# Editing a minibinder against a Sphingomonadaceae blue-light sensor

The target was an FAD-dependent sensor of blue light from Sphingomonadaceae.

Target sequence: MYSLLYASRSTLPPSEADAEVEAIVSAGRSRNEQAHVTGCLIFGAGRFAQILEGEQSAVEDIMRSILRDTRHTDVTILQQGEVASRRFADWGLGYAGPSLFVQRLIARPVSEALRGSSRGMSDLIDVMIEFYAQQTLHSAPRRSD

Starting binder: SYEEYEKLYKRIEKKLKEKPNEKVIEMFVVMKFLVKEYRRGVNPEEADELGREIEKEFDKLIK

Computed backbone of the complex, before any changes:
Amino acid sequence: MYSLLYASRSTLPPSEADAEVEAIVSAGRSRNEQAHVTGCLIFGAGRFAQILEGEQSAVEDIMRSILRDTRHTDVTILQQGEVASRRFADWGLGYAGPSLFVQRLIARPVSEALRGSSRGMSDLIDVMIEFYAQQTLHSAPRRSD
Amino acid sequence: SYEEYEKLYKRIEKKLKEKPNEKVIEMFVVMKFLVKEYRRGVNPEEADELGREIEKEFDKLIK
């Protein structure tokens, strides 16, 4: 099982962000389900952060598509490699944001992770796992409400 | 203070068990992380500011 965590800087104008991120999440869920890739996307503080888990070639194919997407820039791989088991097991893509609270929550962990802080990376992954777990626990796979 | 945020976290947890929705899920996750960060002493001024904002929004929600 392969895992890849990245962060990036959004190029989306604030007025367009809500609609464009909804489109990103919708397309990402379909793509991930077809490839048996799972994970979580967070959008906030002008940044995206995403973790992808699955078969290595499938994760790499998806990452090539992500790198070509013009809705973000400065894509930085924070962590990647083999993991013993899936942490995002149930369905294609968890999602958090864009709320003011999510933006405030991820700003520091992302900034620290971009500086190479293992604590920042761990905190960011913990946030992703927590959002994914709560969304799974309290809703059907397609939405949290 | 740490005790104030733990107390707020517990209030939100109770609401989440009672009547879950997207907004309460977000507040719960944010508060879980904030209590953890406060215990670790990381950026306490930023944590206090966020905690006050969450309390304000949570109080509005339960009115």

All structures and outcomes here were computed, with no affinity measurements behind them.

## Step 1

Glu22 to Ala, Glu26 to Gln, Phe28 to Leu and Val42 to Ile, compared with the starting binder as template, produced far looser predicted binding. In binder helix 2, Glu26 had hydrogen-bonded to target Ser99 and rested on Val102, whereas Gln26 lay against Tyr95 and Phe131. The smaller Leu28 only grazed target Gln134, where Phe28 had packed. Ala22 and Ile42 made no lasting contact.

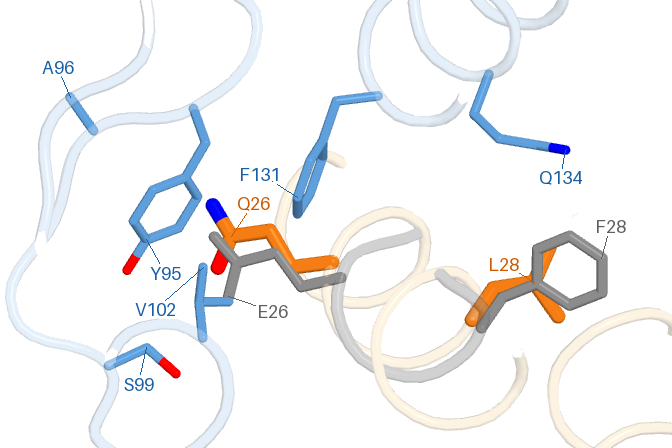
Glu26 to Gln and Phe28 to Leu near target Tyr95, Ser99 and Gln134, with old side chains gray, new ones orange and target residues blue. These views use one predicted model apiece and draw its polar contacts as dashes; the text goes by what most predictions agree on, which may be fewer bonds.

## Step 2

Met27 to Val, Val29 to Phe, Phe33 to Arg and Lys36 to His gave a variant predicted to be severely impaired. It could not be placed reliably on the target. In the template, Val29 fitted against target Glu130, Phe131 and Gln134, and Phe33 covered Leu105 and Val127. Crowding the first site and charging the second were plausible causes.

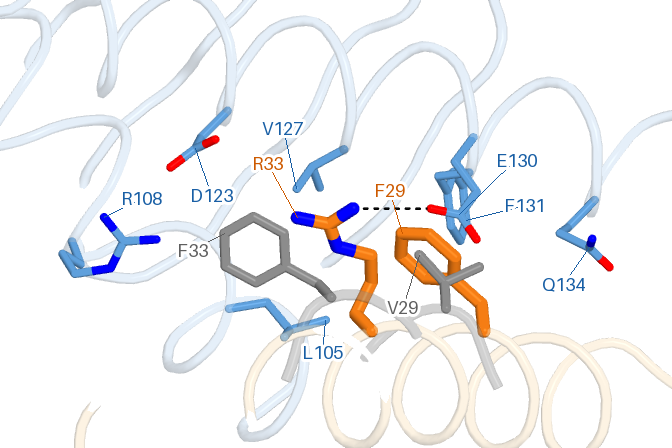
Val29 to Phe and Phe33 to Arg near target Leu105, Val127 and Phe131.

## Step 3

With Met27 to Val, Glu37 to His, Leu50 to Glu and Ile54 to Asn included, the binder was expected to underperform the template. His37 gave up a salt bridge to target Arg108. In helix 3, Glu50 lost leucine's packing on target Phe101 and hardly reached Arg104. Val27 and Asn54 still touched Phe101, and Asn54 hydrogen-bonded to Arg104, apparently too little compensation.

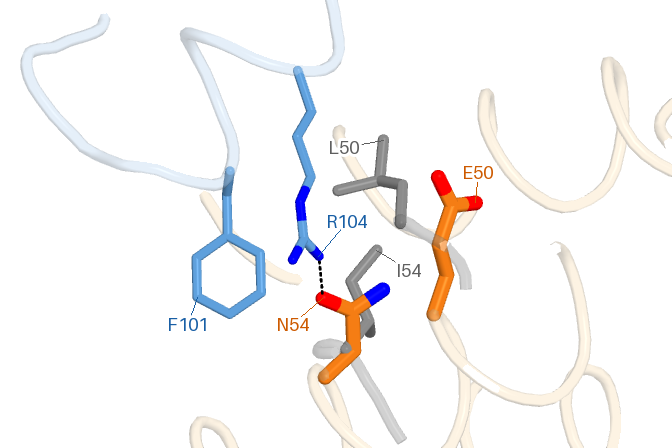
Ile54 to Asn and Leu50 to Glu beside target Phe101 and Arg104.

## Step 4

Lys36 to Arg and Val42 to Ile, placed in the template, seemed favorable to predicted binding. Lys36 had only brushed target Asp126, but Arg36 formed salt bridges with Asp123 and Asp126, a pairing suited to its broad guanidinium group. In the binder's loop, the larger Ile42 packed on target Arg108, which valine had scarcely reached. Both edits entered the new template, their separate contributions unresolved.

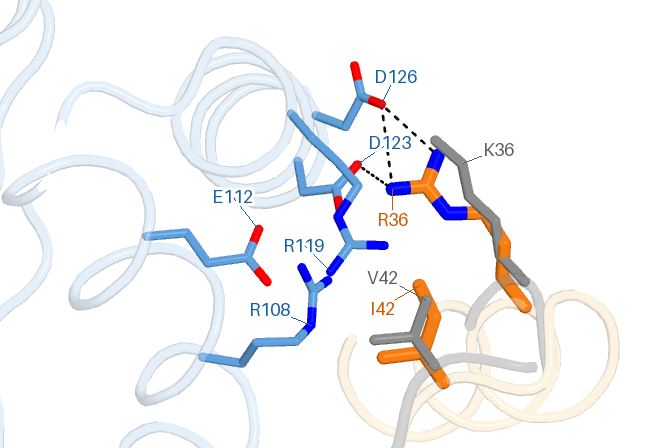
Lys36 to Arg and Val42 to Ile near target Arg108, Asp123 and Asp126.

## Step 5

Relative to the new template, Leu16 to Ile, Val30 to Met, Leu50 to Glu and Glu53 to Leu made a much poorer binder in the prediction. Met30 kept target Phe101 but exchanged Leu105 for Arg104. Glu50 gained a salt bridge to Arg104 while leaving Phe101. Ile16 stayed on target His138, and Leu53 reached Leu100 and Arg104. Disturbed hydrophobic packing probably outweighed the additions.

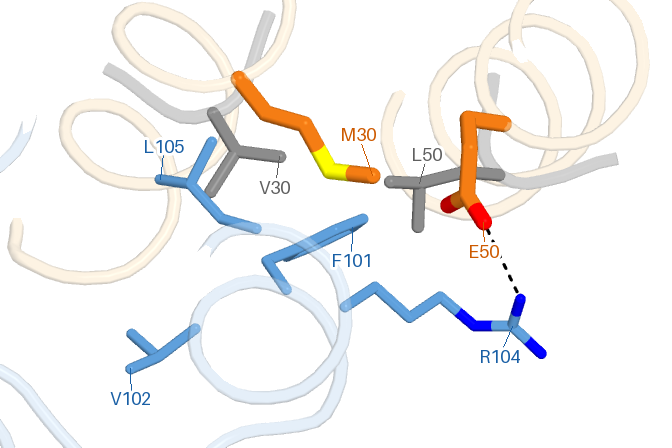
Val30 to Met and Leu50 to Glu near target Phe101, Arg104 and Leu105.

## Step 6

Glu46 to Leu and Glu49 to Asp produced predicted binding equivalent to the template's, and were not kept. Leu46 replaced a salt bridge to target Arg104 with packing, while Asp49 formed a bridge where the template's Glu49 had made only glancing contact. The arginine thus kept an acidic partner, which may explain the tie.

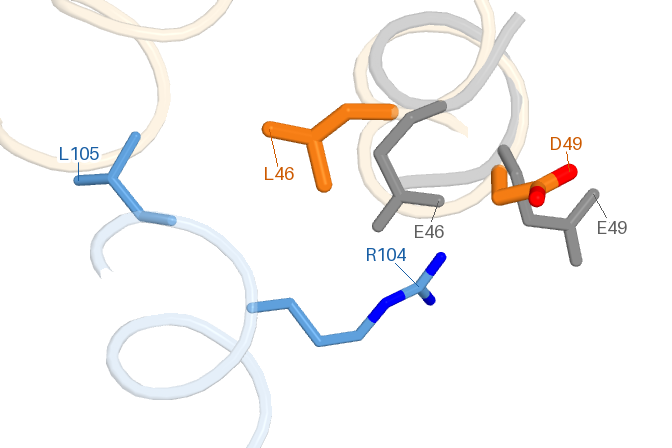
Glu46 to Leu and Glu49 to Asp near target Arg104 and Leu105.

## Step 7

For Leu50 to Phe and Glu53 to Asp, the computed verdict was an equivalent binder, so the template stood. Phe50 preserved packing on target Phe101 and Arg104 and reached Leu105, which binder Val30 relinquished. Asp53 took over the Arg104 salt bridge from binder Glu46. Contacts were mostly redistributed, and position 50 evidently tolerated a larger hydrophobe.

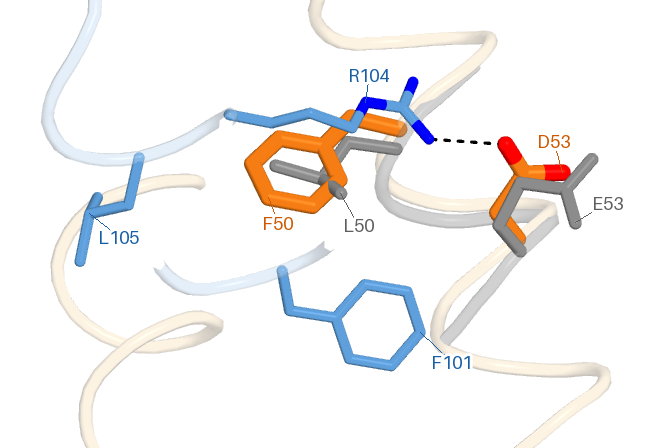
Leu50 to Phe and Glu53 to Asp near target Phe101, Arg104 and Leu105.

## Step 8

Carrying Phe28 to Tyr, Lys32 to Arg, Arg40 to Leu and Glu46 to Asp, the binder was predicted to trail the template. Tyr28 and Arg32 preserved the contacts with target Gln134 and Glu130, respectively. Leu40, however, lost the salt bridge to target Asp123, and the shorter Asp46 lost that to Arg104, making these the likelier liabilities.

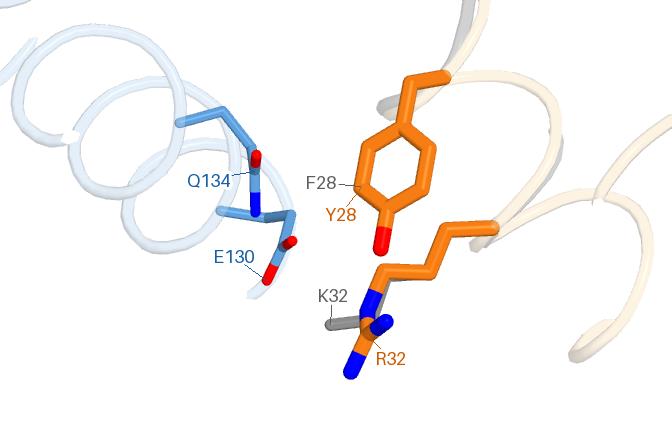
Lys32 to Arg and Phe28 to Tyr beside target Glu130 and Gln134.

## Step 9

Glu26 to Ile, Lys32 to Val, Leu50 to Arg and Glu57 to Tyr appeared unfavorable to modelled binding. Ile26 could not hydrogen-bond to target Ser99 and lay on Tyr95, while Val32 lost the salt bridge to Glu130. Arg50 left target Phe101 and put positive charge beside Arg104, probably a repulsive pairing. Tyr57 remained on Phe101.

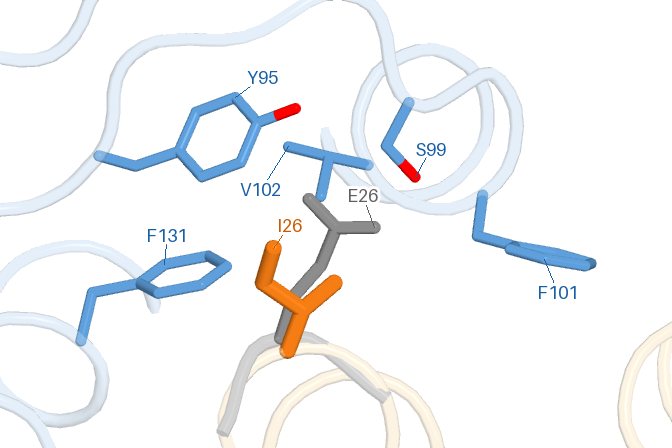
Glu26 to Ile near target Tyr95, Ser99 and Val102.

## Step 10

Against the template, Phe33 to Ile and Arg40 to Tyr made a far poorer predicted binder. Ile33 retained target Leu105 and Val127 but lacked the ring's reach to Asp126 and Glu130. Tyr40 found no stable partner, and target Asp123 lost its bridges to both Arg40 and Arg36 of the binder. Hydrophobicity alone seemed insufficient here.

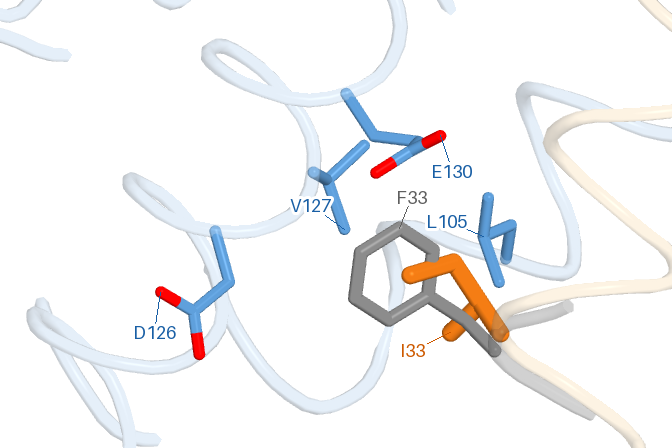
Phe33 to Ile near target Leu105, Asp126, Val127 and Glu130.

## Step 11

Leu16 to Gln and Leu50 to His produced looser predicted binding than the template. In helix 1, Gln16 stayed on target His138 and added a hydrogen bond to Gln134, while His50 still packed on Phe101 and Arg104. The contacts did not explain the decline, though burying more polar side chains may have carried a cost.

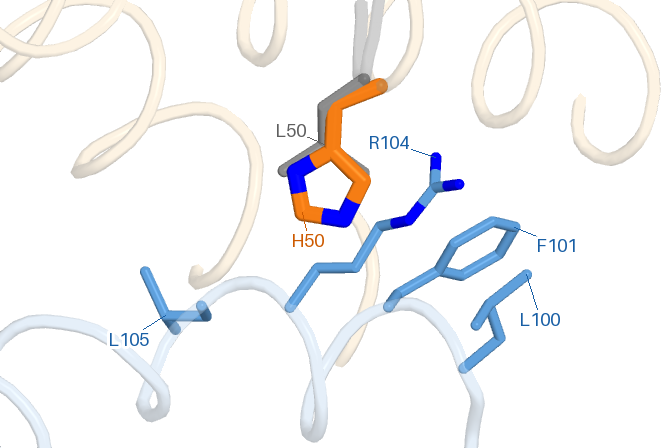
Leu50 to His near target Phe101, Arg104 and Leu105.

## Step 12

The variant with Glu46 to Pro and Glu57 to Ile was predicted to be an impaired binder. Ile57 touched target Phe101, as glutamate had. Pro46 lost the Arg104 salt bridge with no replacement, unlike the exchanges in steps 6 and 7, and may also have strained helix 3.

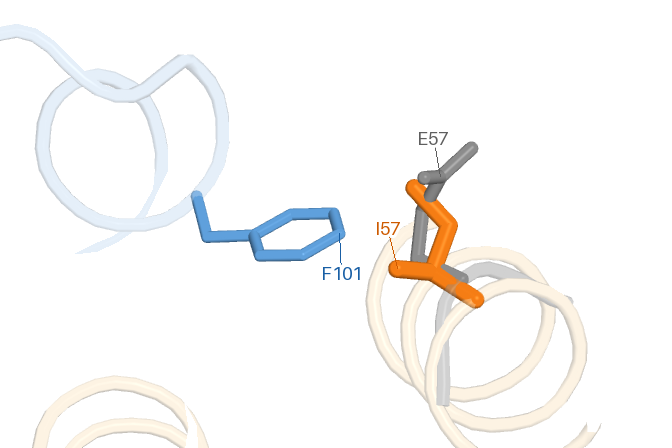
Glu57 to Ile beside target Phe101.

## Step 13

With Ile25 to Val, Glu26 to Pro, Arg36 to Phe and Leu50 to Glu present, the binder was expected to fall far behind the template. Val25 shifted from target His138 to Gln134, and Pro26 left Ser99 and Val102 for Tyr95. Phe36 forfeited the bridges to target Asp123 and Asp126, and Glu50 again paired with Arg104 while abandoning Phe101. With losses so widespread, no single edit could be blamed.

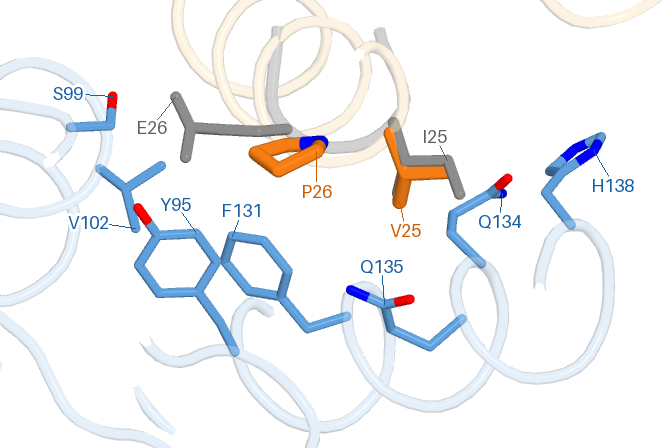
Glu26 to Pro and Ile25 to Val near target Tyr95, Ser99, Gln134 and His138.

## Step 14

Glu37 to Gln and Arg40 to Lys seemed detrimental to predicted binding. Neither new residue held a contact, so the bridges to target Arg108 and Asp123 vanished, as did binder Arg36's bridge to Asp123. Glu37 had sat near the like-charged Asp123, and Arg40 near target Arg108 and Arg119, but relieving those repulsions apparently did not repay the lost network.

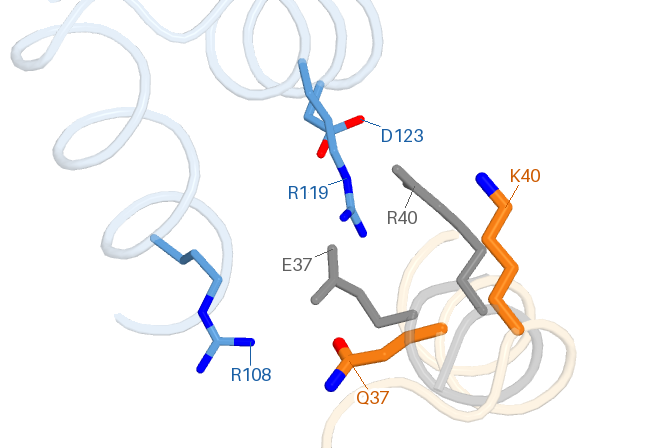
Arg40 to Lys and Glu37 to Gln near target Arg108, Arg119 and Asp123.

## Step 15

Relative to the template, Glu13 to Lys, Asn21 to Ser, Phe28 to Tyr and Glu49 to Ser made a better predicted binder. Ser49 hydrogen-bonded to target Arg104, which Glu49 had only skimmed, and Tyr28 kept the aromatic packing on Gln134. Lys13 and Ser21 made no persistent target contact. The hydrogen bond was a plausible contributor but was not tested alone. All four edits were carried into the template.

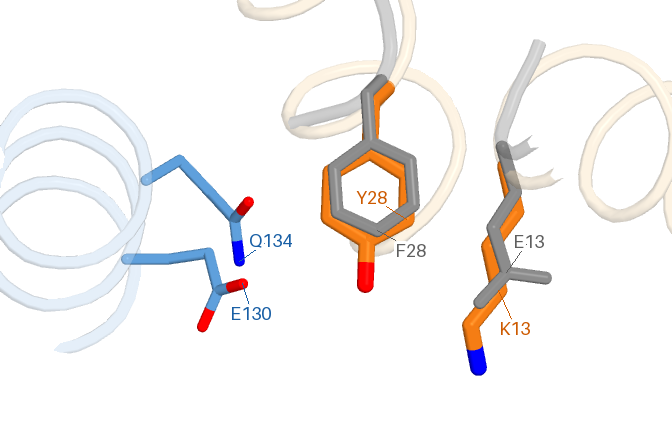
Phe28 to Tyr and Glu13 to Lys, shown with target Glu130 and Gln134.

## Step 16

Leu8 to Ala and Leu61 to Tyr produced computed binding on a par with the updated template, and were not adopted. These positions, in helices 1 and 3, did not engage the target before or after, consistent with the unchanged outcome.

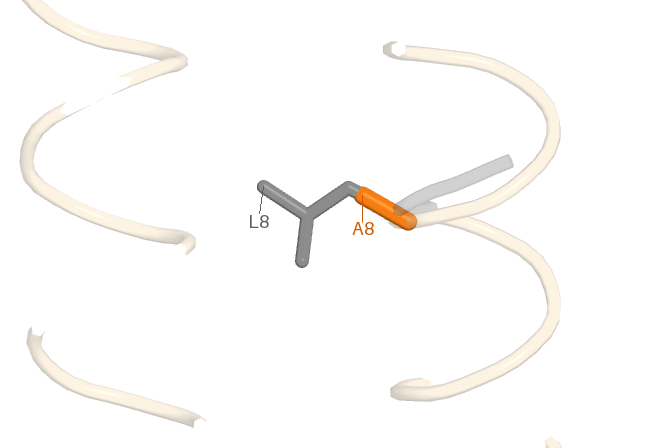
Leu8 to Ala, with no target residue near enough to draw.

## Step 17

For Val29 to Ala, Arg36 to Glu, Arg40 to Phe and Leu50 to Lys, the predicted verdict was a heavily impaired binder. No dependable binding arrangement emerged. Judging from the template, Ala29 would have reduced packing on target Phe131, Glu36 would have faced Asp123 and Asp126, Phe40 could not have bridged to Asp123, and Lys50 would have confronted Arg104.

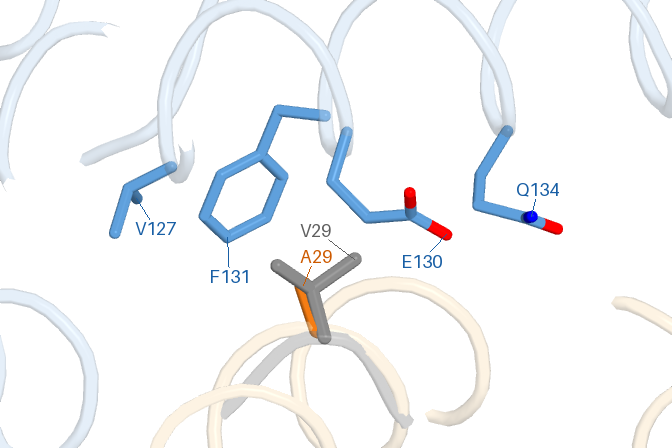
Val29 to Ala, laid onto the template's pose, near target Glu130, Phe131 and Gln134.

## Step 18

Once Arg40 to Ala and Leu50 to Asp were included, the binder was predicted to underperform the template by a wide margin. Ala40 lost the bridge to target Asp123. Asp50 bridged to Arg104 but left Phe101, and binder Val30 lost target Val102 and Leu105. As with glutamate at position 50, an ion pair seemed a poor substitute for hydrophobic packing.

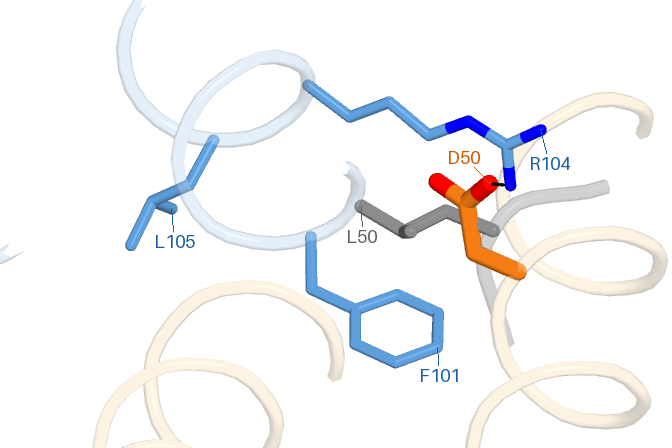
Leu50 to Asp near target Phe101, Arg104 and Leu105.

## Step 19

Ala47 to Thr and Ile54 to Val appeared inconsequential for predicted binding, and the template was retained. Position 47 had no regular target contact in either form, and Val54 still packed on target Phe101, suggesting that a smaller branched hydrophobe sufficed.

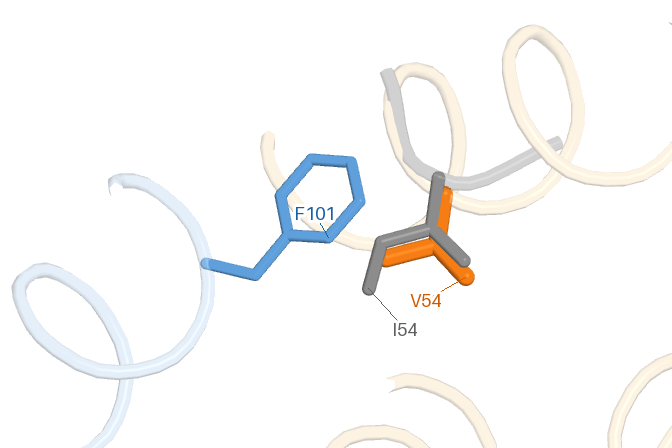
Ile54 to Val beside target Phe101.

## The final design

The best design was the template from step 15, combining Lys36 to Arg and Val42 to Ile with Glu13 to Lys, Asn21 to Ser, Phe28 to Tyr and Glu49 to Ser. It was predicted to bind far better than the start, with a confidently modelled interface.

Final binder: SYEEYEKLYKRIKKKLKEKPSEKVIEMYVVMKFLVREYRRGINPEEADSLGREIEKEFDKLIK

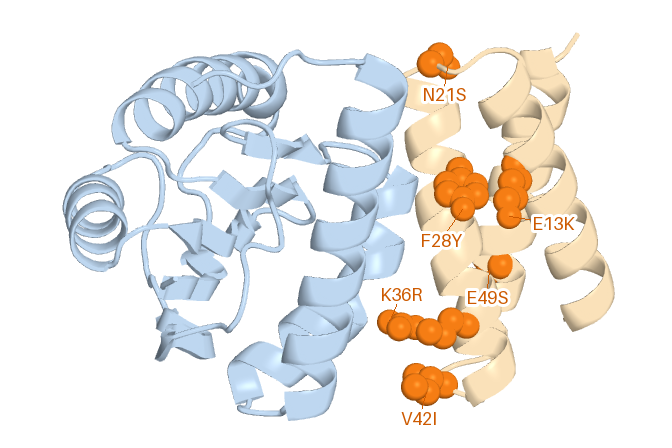
The final complex, with the target pale blue, the binder pale orange and side chains differing from the start as orange spheres.

## What the target wanted

Because edits came in groups, each positional preference remained an inference. The predictions favored a hydrophobic center, with binder Met27, Val29, Val30 and Phe33 covering target Phe101, Val102, Leu105, Val127 and Phe131. Beside them, Phe101 suited Leu or Phe at binder position 50 and Ile or Val at 54. At one end, binder Leu16, Pro20 and Ile25 met target His138, and an aromatic residue at 28 lay on Gln134.

Around that center, the predictions favored matched polar partners: binder Glu26 for target Ser99, Lys32 for Glu130, Arg36 and Arg40 for the Asp123 and Asp126 patch, and Glu37 for Arg108, with Ile42 packed alongside. Target Arg104 accepted an acidic partner from position 46, 49 or 53, and the best design paired it with Glu46 and Ser49.

The changes to avoid were those recurring in poorer predicted binders: polar or charged residues at position 50, even ones that gained a salt bridge, resizing Val29, and replacing Glu26, Phe33, Arg36, Glu37 or Arg40.